# Substitutions in a minibinder against a Lactococcus phage repressor

The target is a phage transcription repressor from Lactococcus, or possibly one domain of it.

Target sequence: MDTQEHRAIIAANIKKYLQMSGIKQKDFASKIGIVPSTLSDYLNMRITPSQGVIQKMADILGVEKSDIDTTYKNKLSLNLDRLIDEALFYKKEIIEEKDREFFKKTLDAYFHSKNKN

Starting binder sequence: SPLEEFERRERQAIRELLEELMEKASEGDFESFEEFMEAYEDEIDDKIEEFGENFGFTEEAVEYIARLAFDAAQ

Structure prediction before any mutation:
């Protein structure tokens, strides 16, 4: 999905839920903590709101982030599979390093004990 | 198989932790990972204990998950 398609999805959903809420655009910008021109840029697809800004919008409008950015769950799912694999790889690396250190210490202790006998 | 079921539960637990921490990282305006970790220290400590007991994760491995979530939310 290219950047403009993503912006169009977000902008369309912001407009929809803002209209449903009855909150005026200027007041909505104030509640988010942005200037009205920044909100206009989101609505006219000139910039992409951050995920933090999308969360604030969702909270004010009484919806979920995924209602505003409907690609969020799909994008998140693809990223999550890769991140899960990364986490499991890192866990395995730590455990293998600790196992190697344990074997080294165990062998050293055994041979020191054996040599003193 | 019991191993496949363990791996499935492990992957699901990691998924849920990543989702939770990415959402928390997205909601805040954290300037650094260290600031994020301080803000959620109690929650992360609880997860370190849970993951250690259930899946054999070390503290370092759980903190790495937190790093992945924070970086992905930026």
């Amino acid at each position: 999905m290219d950047t403009q398609e993503h912006r169009a999805i977000i902008a369309a959903n912001i407009k929809k839920y803002l209209q449903m809420s009855g909150i005026k655009q200027k007041d909505f910008a104030s509640k988010i903590g942005i200037v009205p021109s920044t909100l206009s840029d989101y609505l006219n697809m000139r910039i992409t709101p951050s995920q933090g800004v999308i969360q604030k919008m969702a909270d004010i409008l009484g919806v979920e982030k995924s209602d505003i950015d409907t690609t969020y769950k799909n994008k998140l799912s693809l990223n999550l599979d890769r991140l899960i694999d990364e986490a499991l790889f890192y866990k395995k690396e730590i455990i293998e390093e600790k196992d190697r250190e344990f074997f080294k210490k165990t062998l050293d202790a055994y041979f020191h004990s054996k040599n003193k006998n | 198989s019991p191993l496949e079921e363990f791996e499935r539960r492990e992957r699901q637990a990691i998924r849920e932790l990543l989702e939770e921490l990415m959402e928390k990282a997205s909601e805040g305006d954290f300037e650094s990972f260290e600031e994020f970790m301080e803000a959620y220290e109690d929650e992360i400590d609880d997860k370190i204990e849970e993951f250690g007991e259930n899946f054999g994760f070390t503290e370092e491995a759980v903190e790495y998950i937190a790093r992945l979530a924070f970086d992905a939310a930026q």

All structures and binding effects described here are predicted by computation, and none has been measured in a laboratory.

1. What does L18R do to the starting design? Predicted binding is much weaker. In the binder's first helix, L18 rests against target L80, L83 and I84, whereas the arginine candidate has no reliable modelled placement. The likely cause is the cost of burying a charge in this hydrophobic patch. The starting design remains the incumbent, the best design so far.

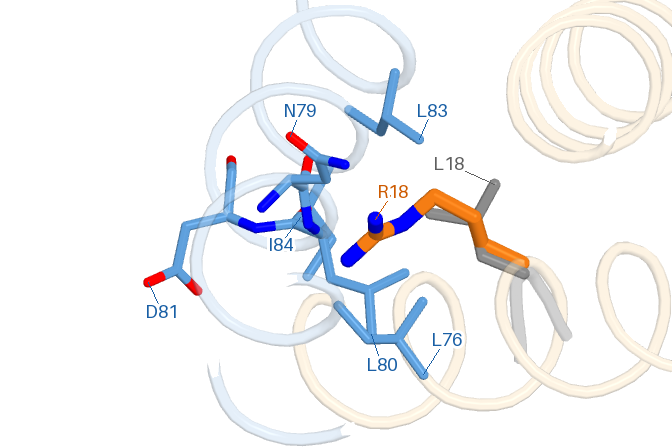
L18R is overlaid on the earlier pose near target L80, L83 and I84, with the old side chain gray, the new one orange and target residues blue. The close-ups each come from a single predicted structure, whose polar contacts are dashed; the discussion ignores those that don't recur across predictions.

2. How does Y64H + A72L compare with the incumbent? The pair is predicted to be advantageous and is carried forward. In the binder's third helix, H64 keeps the tyrosine's contact with target Y90 but loses A87. Where binder A72 only grazed target L83, leucine reaches K75, L76, N79 and L83 and makes a backbone hydrogen bond to K75. This added packing plausibly helps, though the candidate cannot separate the two substitutions.

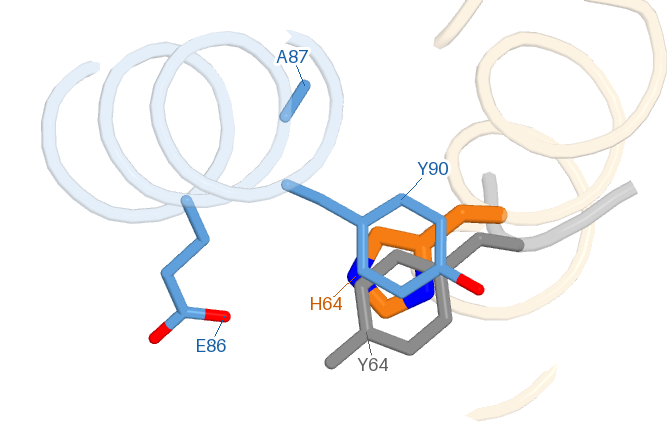
Y64H is shown beside target E86, A87 and Y90.

3. What follows from F55I, in the binder's second helix? It is predicted to destabilize the complex severely. Binder F55 makes a backbone hydrogen bond to target K91, and with isoleucine no dependable bound arrangement emerges. A backbone contact does not itself explain a side-chain preference, but a β-branched residue may distort the local structure that presents it.

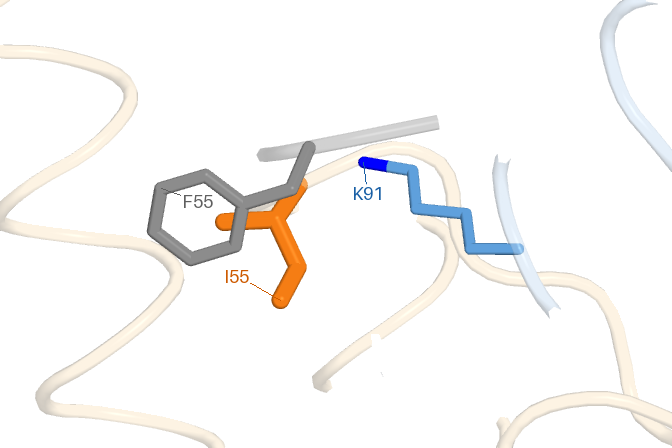
F55I appears with target K91.

4. Does S26A change predicted binding? It is predicted to be tolerated, with essentially no change. Binder S26 lies against target Y72, which alanine scarcely reaches, and elsewhere the salt bridge from binder E60 to target K98 disappears. The contacts do not explain why these losses carry no apparent cost. The incumbent keeps serine.

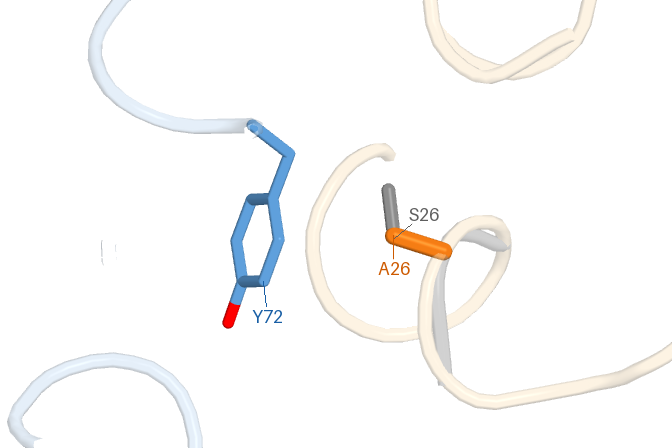
S26A is shown near target Y72, with the old binder overlaid on the new pose.

5. What is the effect of T58W? Predicted binding is stronger, and this candidate becomes the incumbent. From the loop before the binder's third helix, threonine contacts only target I94, while tryptophan spreads across I94, I95 and K98. Its broad ring probably covers more nonpolar surface, offered by the isoleucines and the hydrocarbon stem of the lysine.

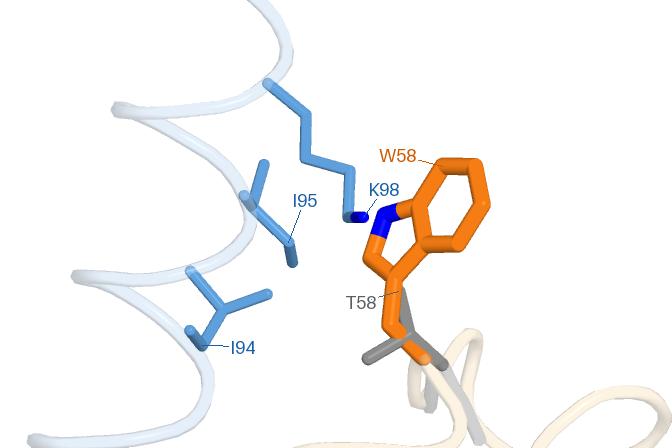
T58W is drawn with target I94, I95 and K98.

6. How does the complex respond to E60K? The substitution is predicted to be damaging. Binder E60, in the third helix, leans on target I94 and forms a salt bridge with K98, but lysine merely brushes Y90 and I94. Binder I14 and L68 also lose contact with target A87. Replacing an attractive charge pair with like charges is a reasonable explanation.

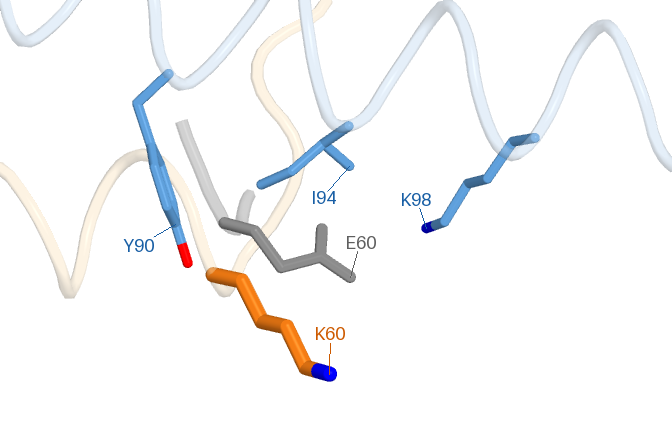
E60K is seen alongside target Y90, I94 and K98.

7. What happens with M22G, in the binder's first helix? It is predicted to stabilize the complex greatly and joins the incumbent. Methionine lies against target Y72 and L76, while glycine hardly touches Y72. Binder L18 gives up target L83 but gains L76 and a backbone hydrogen bond to Y72, and binder E23 now meets that tyrosine too. Although glycine usually costs helix stability, removing bulk here seems to let neighbouring residues settle into a better fit.

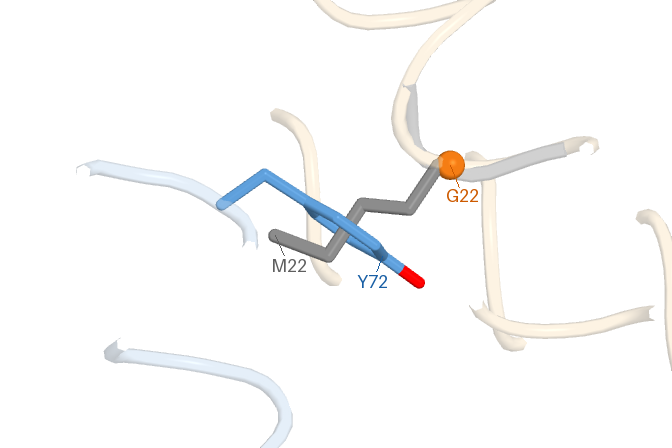
M22G is shown near target Y72, with the old binder superimposed on the new pose.

8. How does E60D fare? Predicted binding is weaker. Binder E60 packs against target I94 and pairs with K98, whereas aspartate loses the salt bridge and only skims Y90 and I94. The charge is unchanged but the side chain is one methylene shorter. Together with E60K, this suggests that the position needs both negative charge and reach.

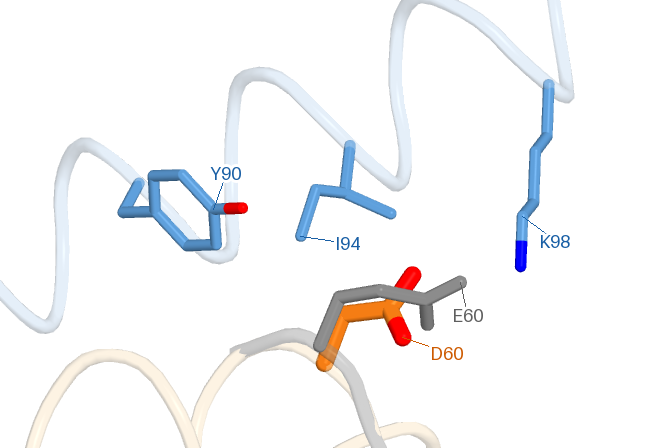
E60D appears with target Y90, I94 and K98.

9. What comes of R11L + E23R, both in the first helix? The combination is predicted to be highly damaging. Binder R11 contacts target I84 and L88 and forms a salt bridge with D85, while leucine retains only a faint touch on I84. Binder residue 23 moves from target Y72 to S66, and binder E27 loses its salt bridge to target K65. Lost charge pairing probably contributes, but neither substitution can be blamed individually.

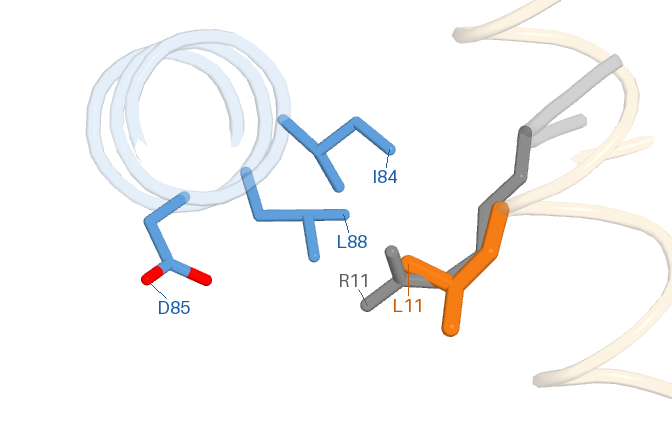
R11L is drawn beside target I84, D85 and L88.

10. Where does F57N + L72A stand against the incumbent? Its predicted binding is far weaker. The binder's loop residue F57 rests on target K91, and binder L72 engages target Y72, K75 and L76. The candidate cannot be placed with confidence, so its new contacts are unknown. Both substitutions remove hydrophobic surface, and either or both could account for the result.

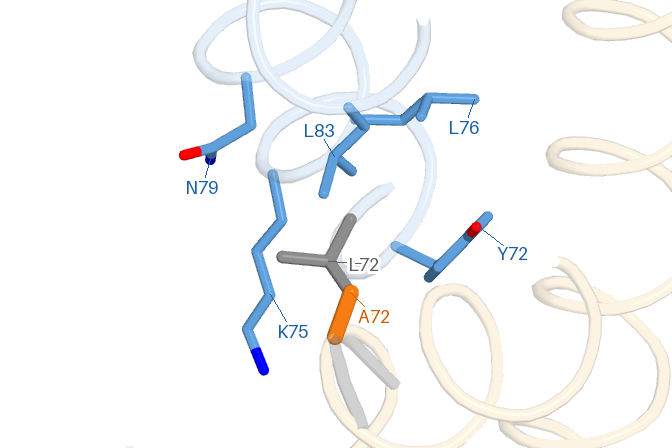
L72A is overlaid on the earlier pose among target Y72, K75, L76, N79 and L83.

11. What does E10L do? It is predicted to destabilize the complex sharply. Binder E10, in the first helix, lies against target L88 and forms a salt bridge with K91, and no trustworthy pose is found with leucine. Leucine could in principle pack against L88 but cannot pair with a lysine, which suggests that the charge matters here.

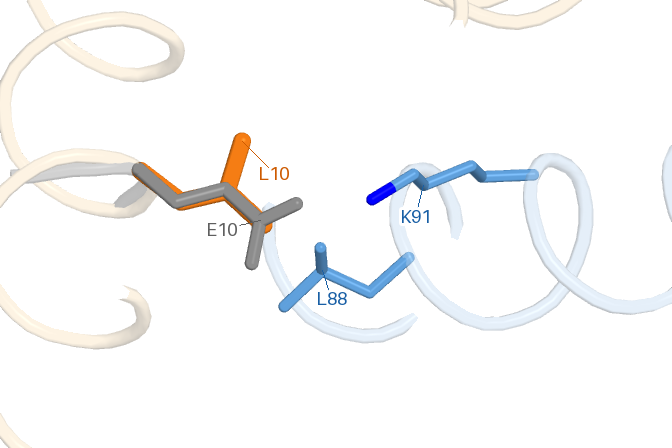
E10L is laid onto the earlier pose beside target L88 and K91.

12. How does A73V, near the binder's C terminus, affect the complex? Predicted binding is weaker. Both alanine and valine contact target Y72, but with valine, binder E23 loses that tyrosine and binder E27 loses its salt bridge to target K65. The branched side chain may nudge the tyrosine or the binder enough to disturb these contacts from the first helix.

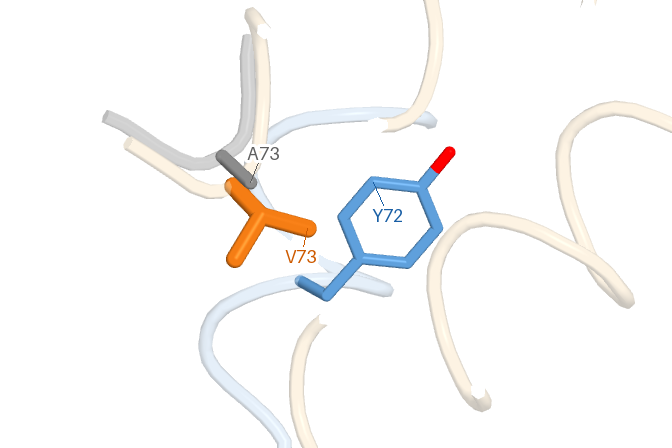
A73V is shown next to target Y72.

13. What is the result of A69F, in the third helix? It is predicted to be severely damaging. Binder A69 makes only glancing contact with target Y72, and the phenylalanine candidate has no convincing bound pose. A light contact need not signal an empty pocket: the ring may crowd the target or the binder's own helices.

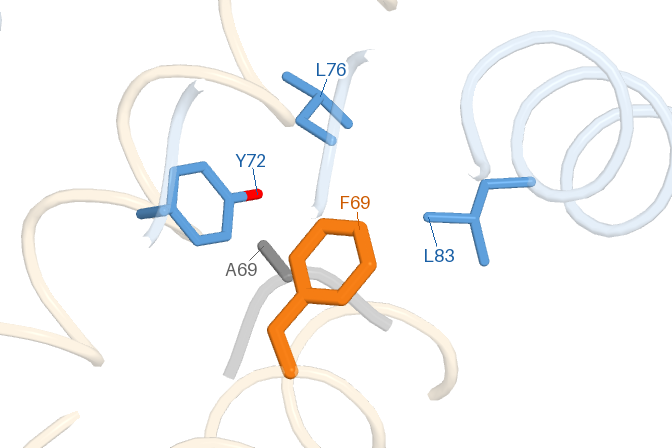
A69F is superimposed on the earlier pose near target Y72, L76 and L83.

14. How does R11N + F57I perform? Predicted binding is much weaker, and the candidate's placement is uncertain. In the incumbent, R11 pairs with target D85 and lies along I84 and L88, while binder F57 contacts target K91. Asparagine lacks arginine's charge and length, and isoleucine lacks the flat aromatic face. Either loss could matter, since neither position is changed alone.

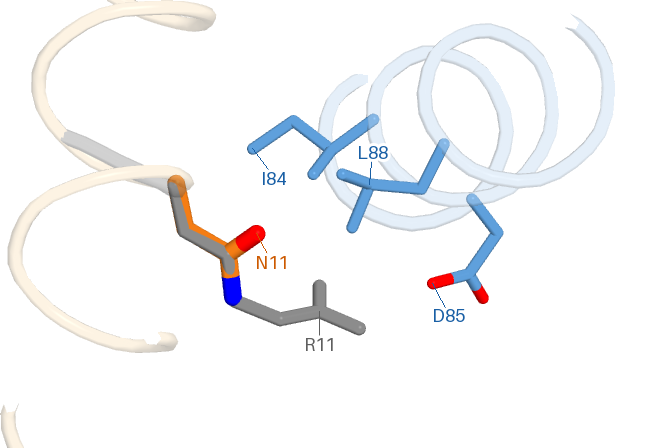
R11N is overlaid on the earlier pose with target I84, D85 and L88.

15. What does L18V + E23D bring? The pair is predicted to destabilize the complex. Binder residue 18 trades target L76 and the backbone hydrogen bond to Y72 for contact with L80. Binder D23 makes a backbone hydrogen bond to target Y72 in place of glutamate's packing. Binder R15, E19 and S26 gain contacts, but E27 loses its salt bridge to target K65. The shorter side chains seem jointly to shift the first helix into a poorer fit.

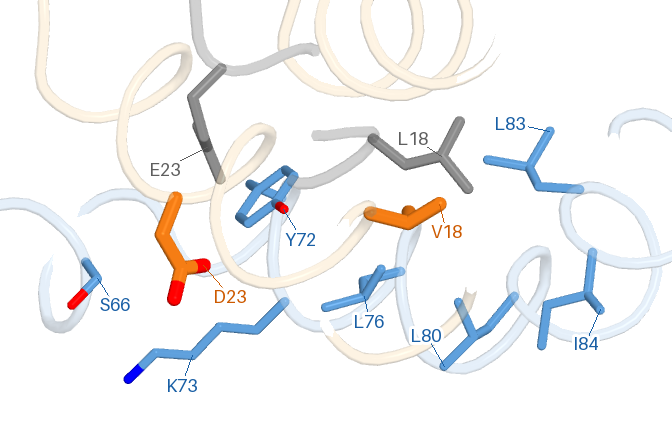
L18V + E23D is drawn with target residues including Y72, L76 and L80.

16. What happens when L72A is made alone? It is predicted to be very damaging. Binder L72 contacts target Y72, K75 and L76, with a backbone hydrogen bond to K75, and alanine keeps only L76. Binder L18 also slips from target Y72 and L76 to L80 and L83. This isolates the value of leucine in the incumbent, where it probably anchors the end of the third helix and helps position the first.

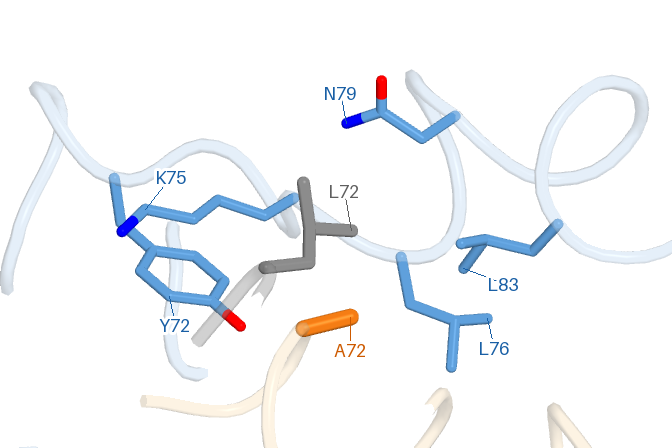
L72A appears among target Y72, K75, L76, N79 and L83.

17. How does I14F + I65M turn out? Predicted binding is far weaker. Binder I14 sits against target I84, A87 and L88, and phenylalanine loses I84. Binder residue 65 contacts target A87 as either isoleucine or methionine. Elsewhere, binder W58 loses target I95 and binder E60 loses target I94, although binder L72 gains target N79. The new shapes may fit poorly around the small target A87, but their separate effects are unknown.

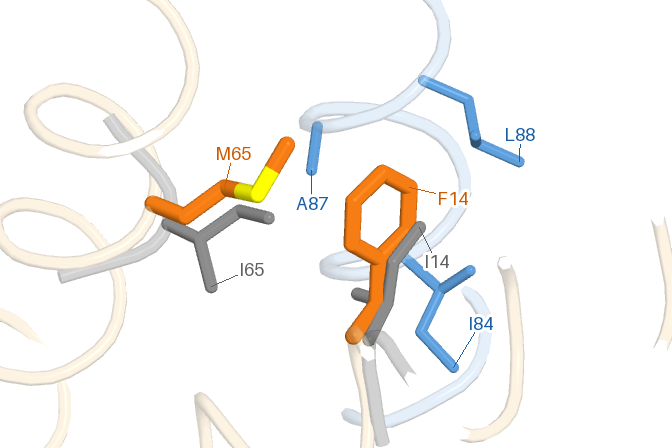
I14F + I65M is shown with target I84, A87 and L88.

18. What is the effect of G22I + W58S? It is predicted to destabilize the complex greatly. Binder I22 reaches target L76, where glycine only grazed Y72, and binder L18 loses its hold on both. Binder S58 barely reaches target I94 and K98, giving up tryptophan's packing across these residues and I95. Restored bulk at 22 and lost coverage at 58 both fit the earlier single substitutions, though their shares cannot be separated here.

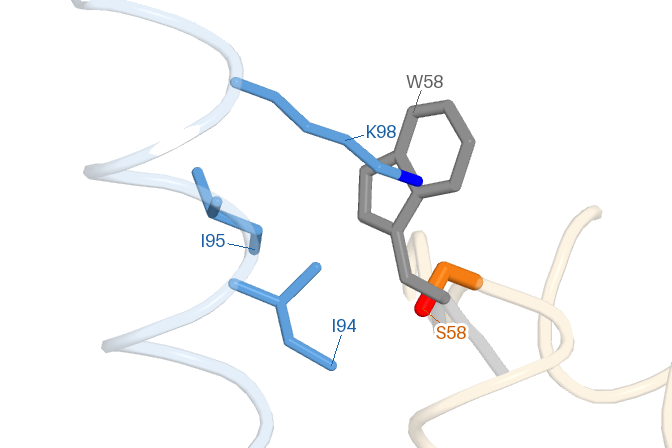
W58S is seen beside target I94, I95 and K98.

The best design overall is the incumbent established by candidate 7, carrying M22G + T58W + Y64H + A72L. Its predicted binding is far stronger than that of the starting design, and its interface is modelled with confidence.

Final binder sequence: SPLEEFERRERQAIRELLEELGEKASEGDFESFEEFMEAYEDEIDDKIEEFGENFGFWEEAVEHIARLAFDLAQ

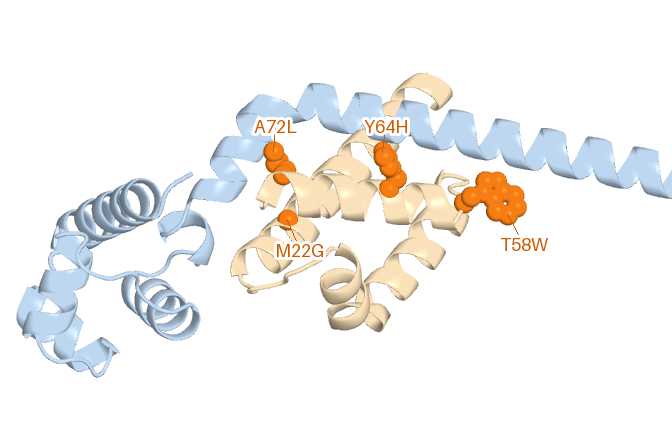
The whole final complex shows the target in pale blue and the binder in pale orange, with side chains that differ from the start as orange spheres.

Against this target, the predictions favor hydrophobic packing supported by well-placed charges. Single substitutions support leucine at binder position 72, against target Y72, K75 and L76, and tryptophan at binder position 58, across target I94, I95 and K98. They also favor glycine over methionine at binder position 22, apparently letting binder L18 settle by target Y72 and L76. Glutamates are preferred at binder positions 10 and 60, opposite target K91 and K98 respectively, and phenylalanine is preferred to isoleucine at binder position 55.

With less certainty, because the evidence comes from paired substitutions, the predictions favor keeping binder R11 opposite target D85, binder F57 against target K91, binder E23 against target Y72, and binder I14 and I65 around target A87. Binder H64 contacts target Y90, but its own contribution is untested.

The predictions argue against putting a positive charge at binder position 18, removing the charge at 10, reversing or shortening the acid at 60, trimming the side chains at 58 and 72, or adding bulk at 22, 69 and 73, where space around target Y72 appears limited.